User: The target is a CHY-type domain-containing protein from Cryobacterium: MSAAAGRATPTNGGVASTGTDAAPHVFGAVLDLATRCIHFHSELDIVAIRFACCRRYYPCFQCHDKAVRLESVPHAVRRWPKSEWSELAILCGACHRELSITEYRRVERCLYCAAEFNPGCRLHAHLYFEESAG
The starting design is a 66-residue minibinder: QLNLEEDFGSEVIPFGPEFLRRRREIKAKHRKQGYDPHDPKLIREMSEDLYDLYLEYYKEYLAEQQ

This is the structural model for those sequences.
């Protein structure tokens, strides 16, 4: 099955067994099953982000930037507006379960497997999510 | 040939200690040359070197799977 939007239509992309064995594809220069990448490879770098502009998972903003630059016409990068923070856009690399943006922003560990996320990821949140005025 | 649109991250290639050592060397080279993590141009230059290293190993892995 292709990860393209047309092949990931609701009728096709949901064929995982009653167990969840159809984990989302992660694009970019991924180095291990925990979704660590060429740019971030510490033990706690286990989160991939789904980008609002293309709806694909990447391990970091630099992996996404490279993919955009390889397009014949680079698409505009779009952050998730707050109205869309209920969307599933965080992949835990330890268990391959998805979290919503709202859930992710409230936790320091995966809700499903308790694996610890890198606390330094907060420094990059503004690259993915539109932060509201206080 | 790596295809970022189709399968770039669909199968994870086992990278060993030699790859990780070379990755560290690339990062050290850029730091010695004045790398600034707040300068988008310098970030991209290092990222390109890192991607070249990744592609080298990925192509080798694909050749071994033939």
């Amino acid at each position: 099955m292709s990860a393209a939007a047309g092949r990931a239509t609701p009728t096709n992309g949901g064929v995982a067994s009653t167990g969840t064995d159809a984990a989302p594809h992660v694009f970019g220069a991924v180095l291990d099953l925990a979704t660590r990448c060429i740019h971030f490879h510490s033990e706690l770098d286990i989160v991939a982000i789904r980008f609002a502009c293309c709806r694909r998972y990447y391990p970091c903003f630099q992996c996404h930037d490279k993919a955009v630059r390889l397009e014949s016409v680079p698409h505009a990068v779009r952050r998730w507006p707050k109205s869309e923070w209920s969307e599933l856009a965080i992949l835990c690399g330890a268990c391959h379960r998805e979290l919503s943006i709202t859930e992710y922003r409230r936790v320091e560990r995966c809700l499903y497997c308790a694996a610890e996320f890198n606390p330094g990821c907060r420094l990059h949140a503004h690259l993915y999510f539109e932060e509201s005025a206080g | 040939q790596l295809n970022l649109e189709e399968d770039f991250g669909s199968e994870v290639i086992p990278f060993g200690p030699e790859f990780l050592r070379r990755r560290r060397e690339i990062k050290a080279k850029h730091r010695k040359q004045g790398y600034d993590p707040h300068d988008p141009k310098l970030i991209r230059e290092m990222s390109e070197d890192l991607y070249d290293l990744y592609l080298e190993y990925y192509k080798e892995y694909l050749a071994e799977q033939q």
How does it sit?

Expert: Every structure and outcome here is computed, not measured. The binder's F15, F19, L50 and Y54 cover a hydrophobic patch formed by target A29, L31 and I38. Binder R23 hydrogen-bonds to the target backbone and S47 to target H39, while R44 and E48 form salt bridges with target D65 and K66.

User: In the binder's second helix, Y51 contacts target A29, I38, H39, C63 and K66, and Y54 covers A29 and L31. Rate Y51V with Y54W as positive, negative, or null for affinity.

Expert: Strongly negative, most likely. No reliable bound arrangement emerges, and neither swap can be blamed alone.

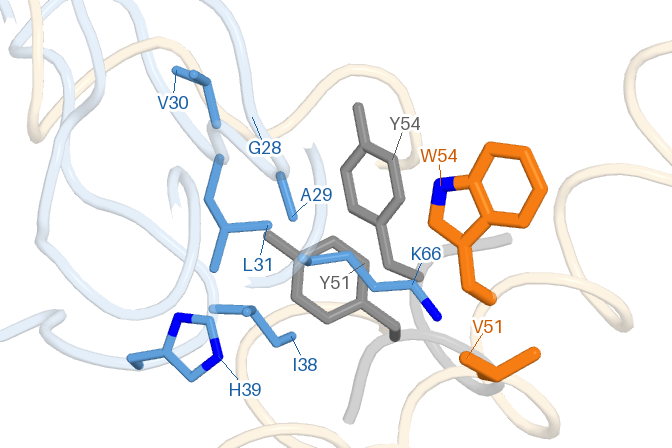
Y51V and Y54W overlaid on the earlier pose near target A29, L31, I38 and K66, with old side chains gray, new ones orange and target residues blue. Each close-up shows one of several predicted models, with close polar atoms joined by dashes; the description keeps to bonds found in a majority of the models.

User: First-helix L20 rests against target H41, and second-helix L50 against I38. Does L20Q with L50I hurt binding?

Expert: Yes, predicted binding suffers badly, with no convincing placement. Added polarity or altered branching may disturb the packing.

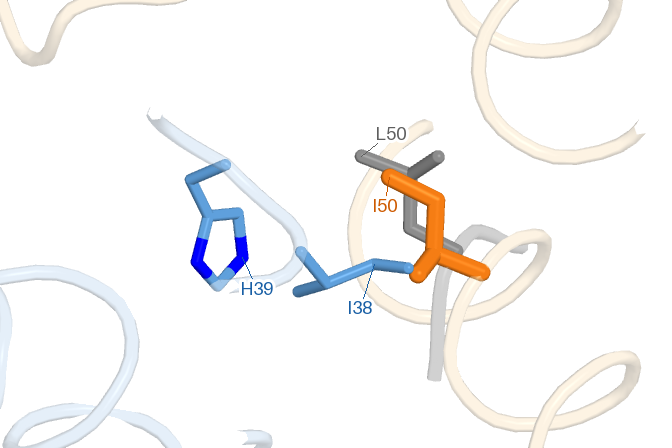
L50I superimposed on the earlier pose beside target I38 and H39.

User: Second-helix E48 pairs with target K66. Say we engineered E48D into the binder. Gain, loss, or no real change?

Expert: A predicted gain, making this the running best. The binder shifts, and D48 bridges to both target K66 and R69. The shorter side chain may hold its negative charge better between them.

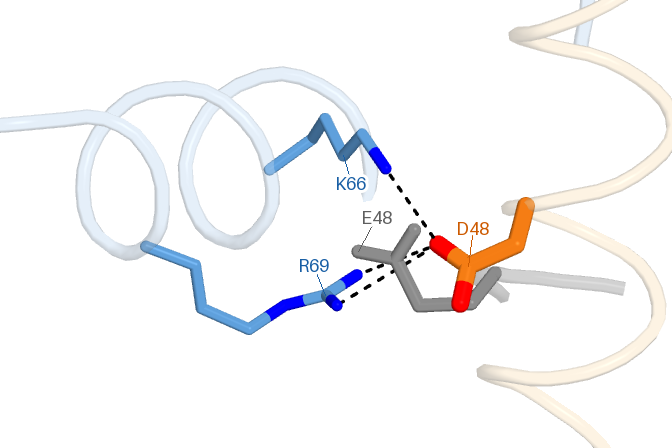
E48D with target K66 and R69.

User: Loop residue F15 contacts target L31, while first-helix R23 lies against I38 and bonds to the I38 and H39 backbone. Tell me if F15I with R23K compromises binding.

Expert: No, predicted binding is about the same, so neither is kept. I15 still meets L31, and K23 hydrogen-bonds to the I38 backbone and target H41. A shift brings binder E5 and E6 against target F27, perhaps offsetting what is lost.

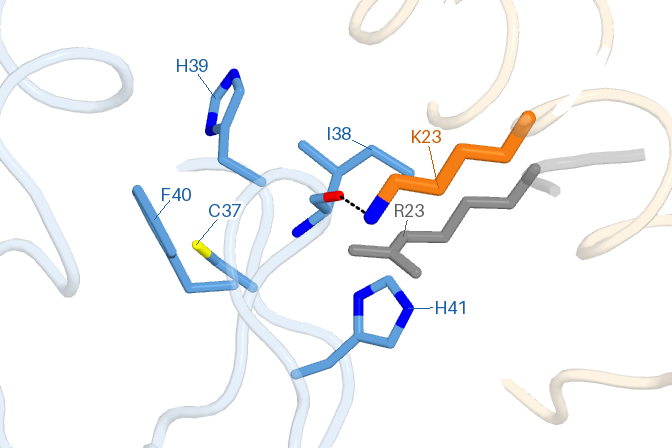
R23K with target C37 through H41.

User: In the binder's opening loop, E5 grazes target F27 and R56, and E6 has no lasting partner. Would E5Q with E6G hurt how it sticks?

Expert: No, it should help, actually, and both carry forward. The binder repositions, though Q5 makes no stable contact and G6 only brushes target H25. These contacts don't explain the gain; flexibility or reduced negative charge might.

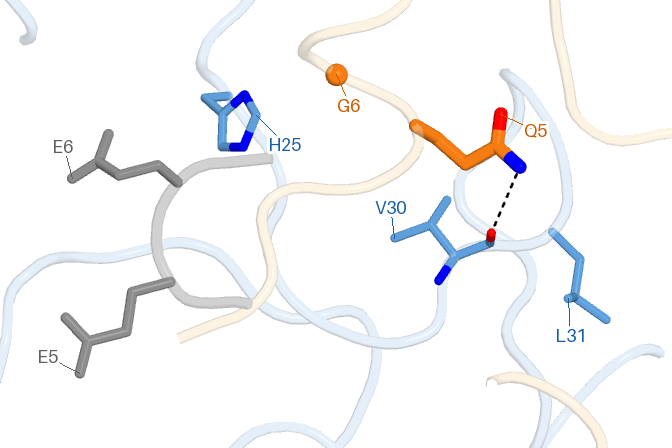
E5Q and E6G near target H25, V30 and L31, with the old binder overlaid on the new pose.

User: Second-helix S47 hydrogen-bonds to target H39, and D48 pairs with K66 and R69. Is it correct that the S47L, D48Q variant outperforms the running best?

Expert: Incorrect; it is predicted to underperform badly, with no dependable docking. Leucine cannot make serine's hydrogen bond, and glutamine lacks the charge for salt bridges. Either could be responsible.

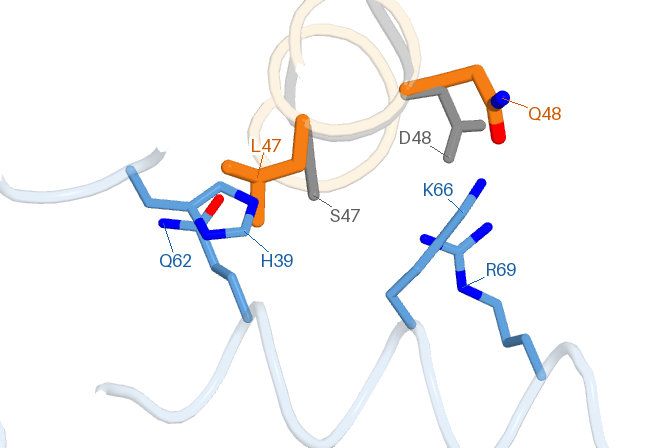
S47L and D48Q overlaid on the earlier pose near target H39, Q62, K66 and R69.

User: Binder L20 now only skims target H41, and Y51 contacts K66 and L70. Rate L20F with Y51V as positive, negative, or null.

Expert: Positive, most likely, and both join the running best. F20 lies against target L31 and H41, V51 retains K66, and a shift settles binder L4 onto target G28 and K66. The ring may fill space that leucine leaves open. Y51V also appeared in a much poorer variant, so its surroundings seem to matter.

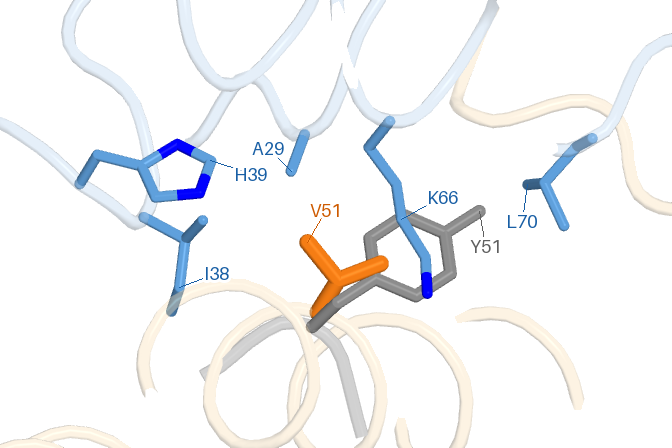
Y51V with target A29, I38, H39, K66 and L70.

User: Binder F15 meets target L31, and Y54 meets A29 and L31. Does F15L with Y54W hurt binding?

Expert: No, predicted binding is essentially unchanged, and the running best stays. L15 keeps L31, while W54 keeps A29 and trades L31 for a hydrogen bond to the target's V30 backbone. Binder L4 leaves G28 as the pose moves, so gains and losses may cancel.

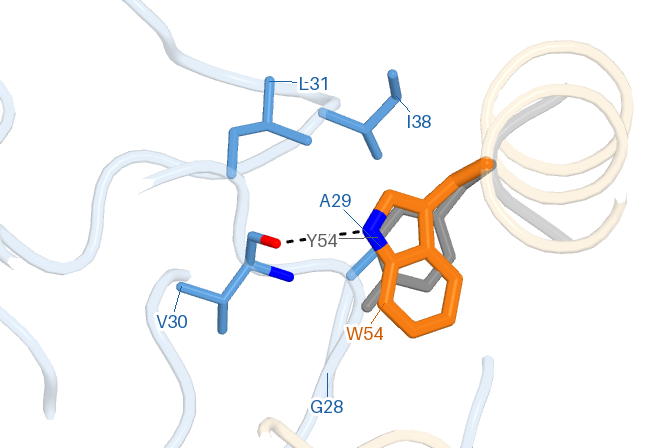
Y54W with target G28 through L31 and I38.

User: Loop residue L4 nestles against target G28, K66, A67 and L70, and Y54 against A29 and L31. Say we introduced L4K and Y54R. Gain, loss, or no real change?

Expert: A large predicted loss, leaving the binder's position uncertain. Both swaps put charge where nonpolar surfaces meet, which is probably costly.

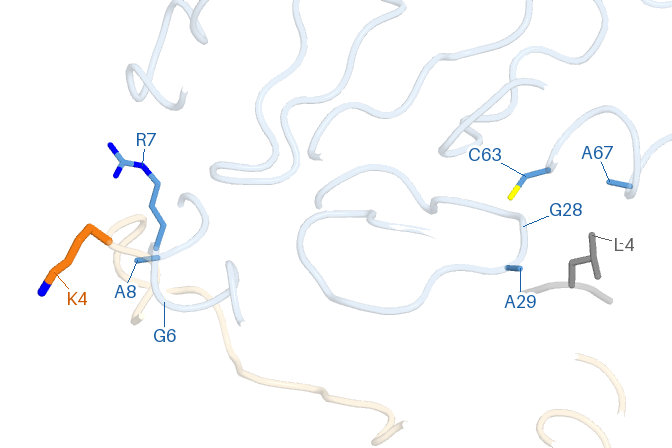
L4K superimposed on the earlier pose near target G28, A29, C63 and A67.

User: Second-helix R44 pairs with target D65 and leans on the like-charged R69, while V51 contacts K66. Tell me if R44Q with V51A compromises binding.

Expert: Yes, severely, in the prediction, and no credible complex forms. Glutamine gives up the salt bridge and alanine offers less packing surface, so both may contribute.

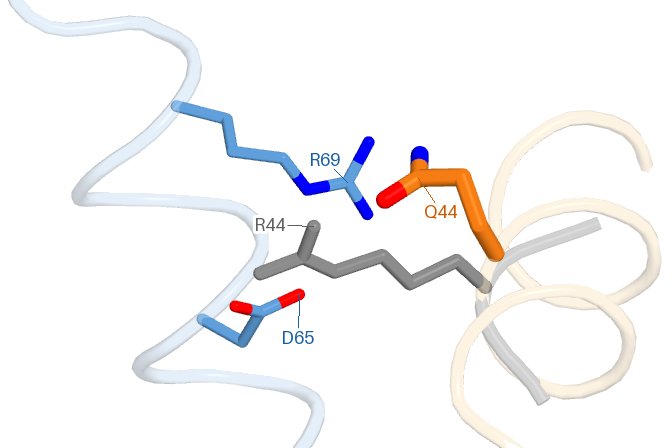
R44Q overlaid on the earlier pose beside target D65 and R69.

User: Back to binder L4, against target G28, K66, A67 and L70. Would L4R alone hurt how it sticks?

Expert: No, likely no real effect, and it isn't kept. The binder shifts and R4 finds no regular partner, so leucine's contacts seem dispensable. That points to Y54R as the likelier problem in its pairing with L4K.

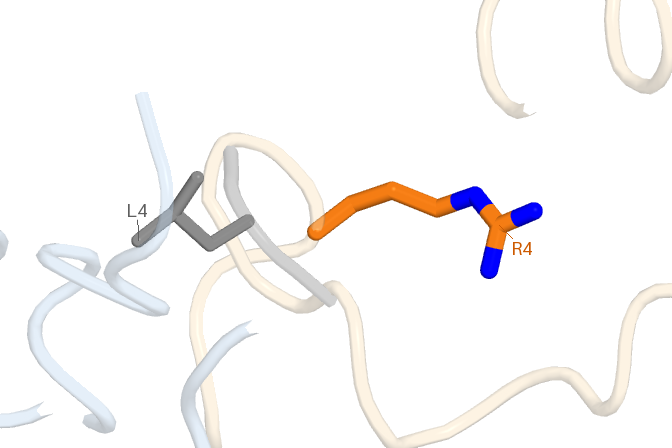
L4R, with the old binder overlaid on the new pose and no target residue near enough to draw.

User: Binder L4 has those same contacts, and F20 covers target L31 and H41. Is it correct that the L4Q, F20L variant outperforms the running best?

Expert: Incorrect; it is expected to underperform. In the altered pose, Q4 has no lasting contact and L20 merely grazes H41. Since position 4 tolerates arginine, losing the ring is the likelier cause.

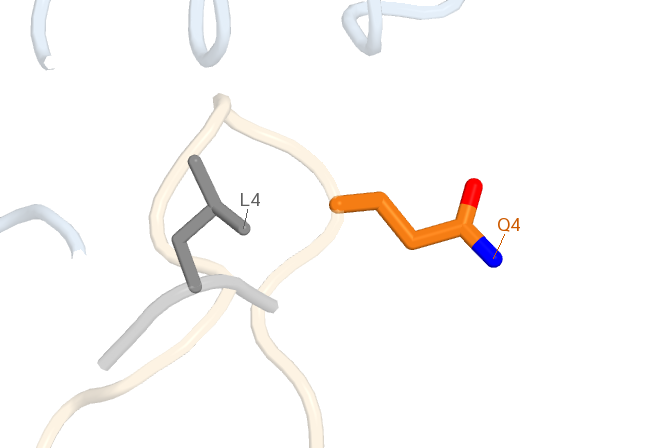
L4Q, with the old binder superimposed on the new pose and no target residue within drawing range.

User: Second-helix I43 touches target Q62, and Y54 covers A29 and L31. Rate I43M with Y54E as positive, negative, or null.

Expert: Very negative, most likely, with no trustworthy placement. A carboxylate probably suits that hydrophobic patch poorly, though methionine's part can't be separated.

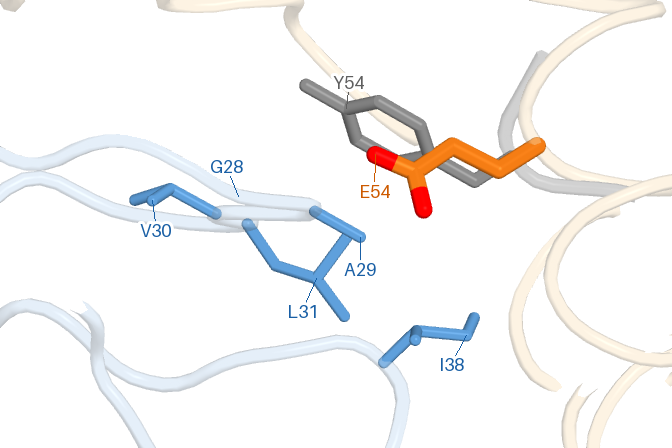
Y54E overlaid on the earlier pose near target G28 through L31 and I38.

User: Loop residue G6 brushes target H25 and F27, and D48 bridges K66 and R69. Does G6P with D48N hurt binding?

Expert: Yes, it is predicted to hurt greatly. P6 skims target V26, F27 and G28, and N48 has only a hydrogen bond to K66. The binder moves, its F8 reaching target L33 and its L4 leaving G28. Lost salt bridges or a stiffer loop could explain the drop.

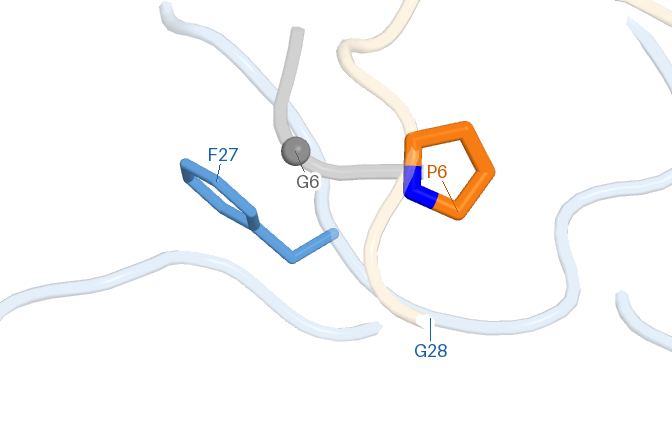
G6P with target F27 and G28.

User: Binder F15 and F20 both contact target L31, and F20 also meets H41. Say we made F15I and F20L. Gain, loss, or no real change?

Expert: A large computed loss. I15 keeps L31, but L20 hardly reaches H41. With the shift, binder S47 meets target Q62, and L4 loses G28 and K66. F15I was tolerated alongside R23K in an earlier design, so suspicion falls on F20L or the combination.

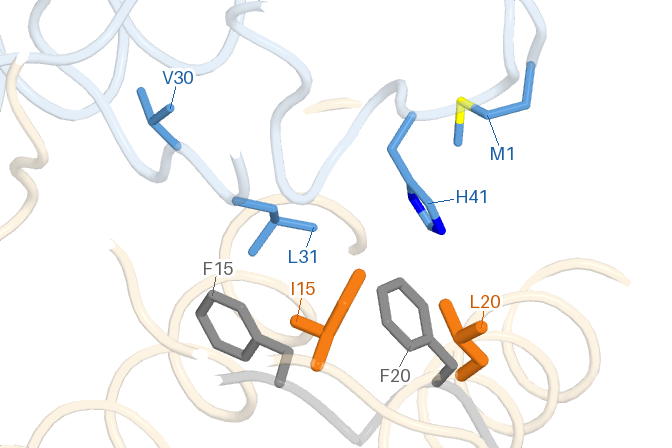
F15I and F20L with target M1, V30, L31 and H41.

User: Binder F20 lies on target L31 and H41, and R44 pairs with D65 beside R69. Tell me if F20L with R44E compromises binding.

Expert: Yes, modelled binding is heavily compromised, and no clear pose remains. Besides the missing ring, glutamate may repel target D65.

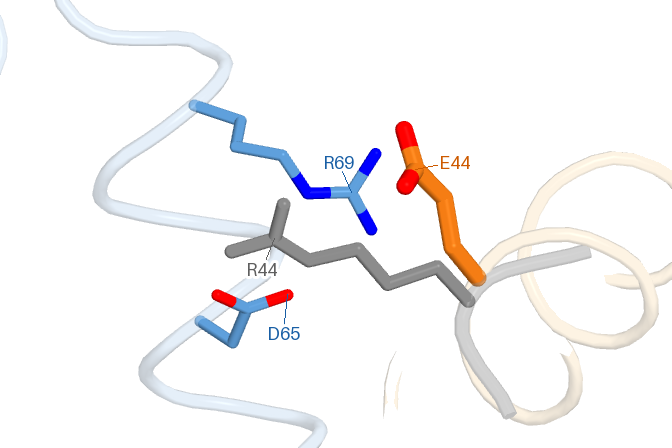
R44E superimposed on the earlier pose beside target D65 and R69.

User: Which design comes out best overall?

Expert: The one carrying E5Q, E6G, L20F, E48D and Y51V, predicted to bind far better than the start: QLNLQGDFGSEVIPFGPEFFRRRREIKAKHRKQGYDPHDPKLIREMSDDLVDLYLEYYKEYLAEQQ

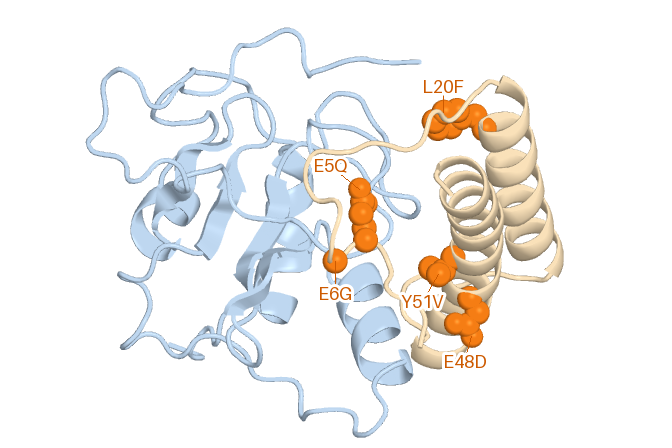
The final complex, with the target pale blue, the binder pale orange and side chains that differ from the start as orange spheres.

User: What does this target want from a binder?

Expert: The predictions favor hydrophobic cover over target A29, L31 and I38, supplied by binder positions 15, 19, 20, 50 and 54. Phenylalanine at 20, which also reaches target H41, and an aromatic at 54 look preferable. Position 15 can accept smaller hydrophobic residues in some combinations, valine can suffice at 51, and position 4 tolerates arginine.

They also favor complementary charges: aspartate at 48 for target K66 and R69, and arginine at 44 for target D65. Binder R23 and S47 add hydrogen bonds to the target's I38 backbone and H39.

The evidence on what to avoid comes from paired swaps, but it argues against charge at 54, losing the ring at 20, a bulky nonpolar residue at 47, neutralizing 48, and neutralizing or reversing 44.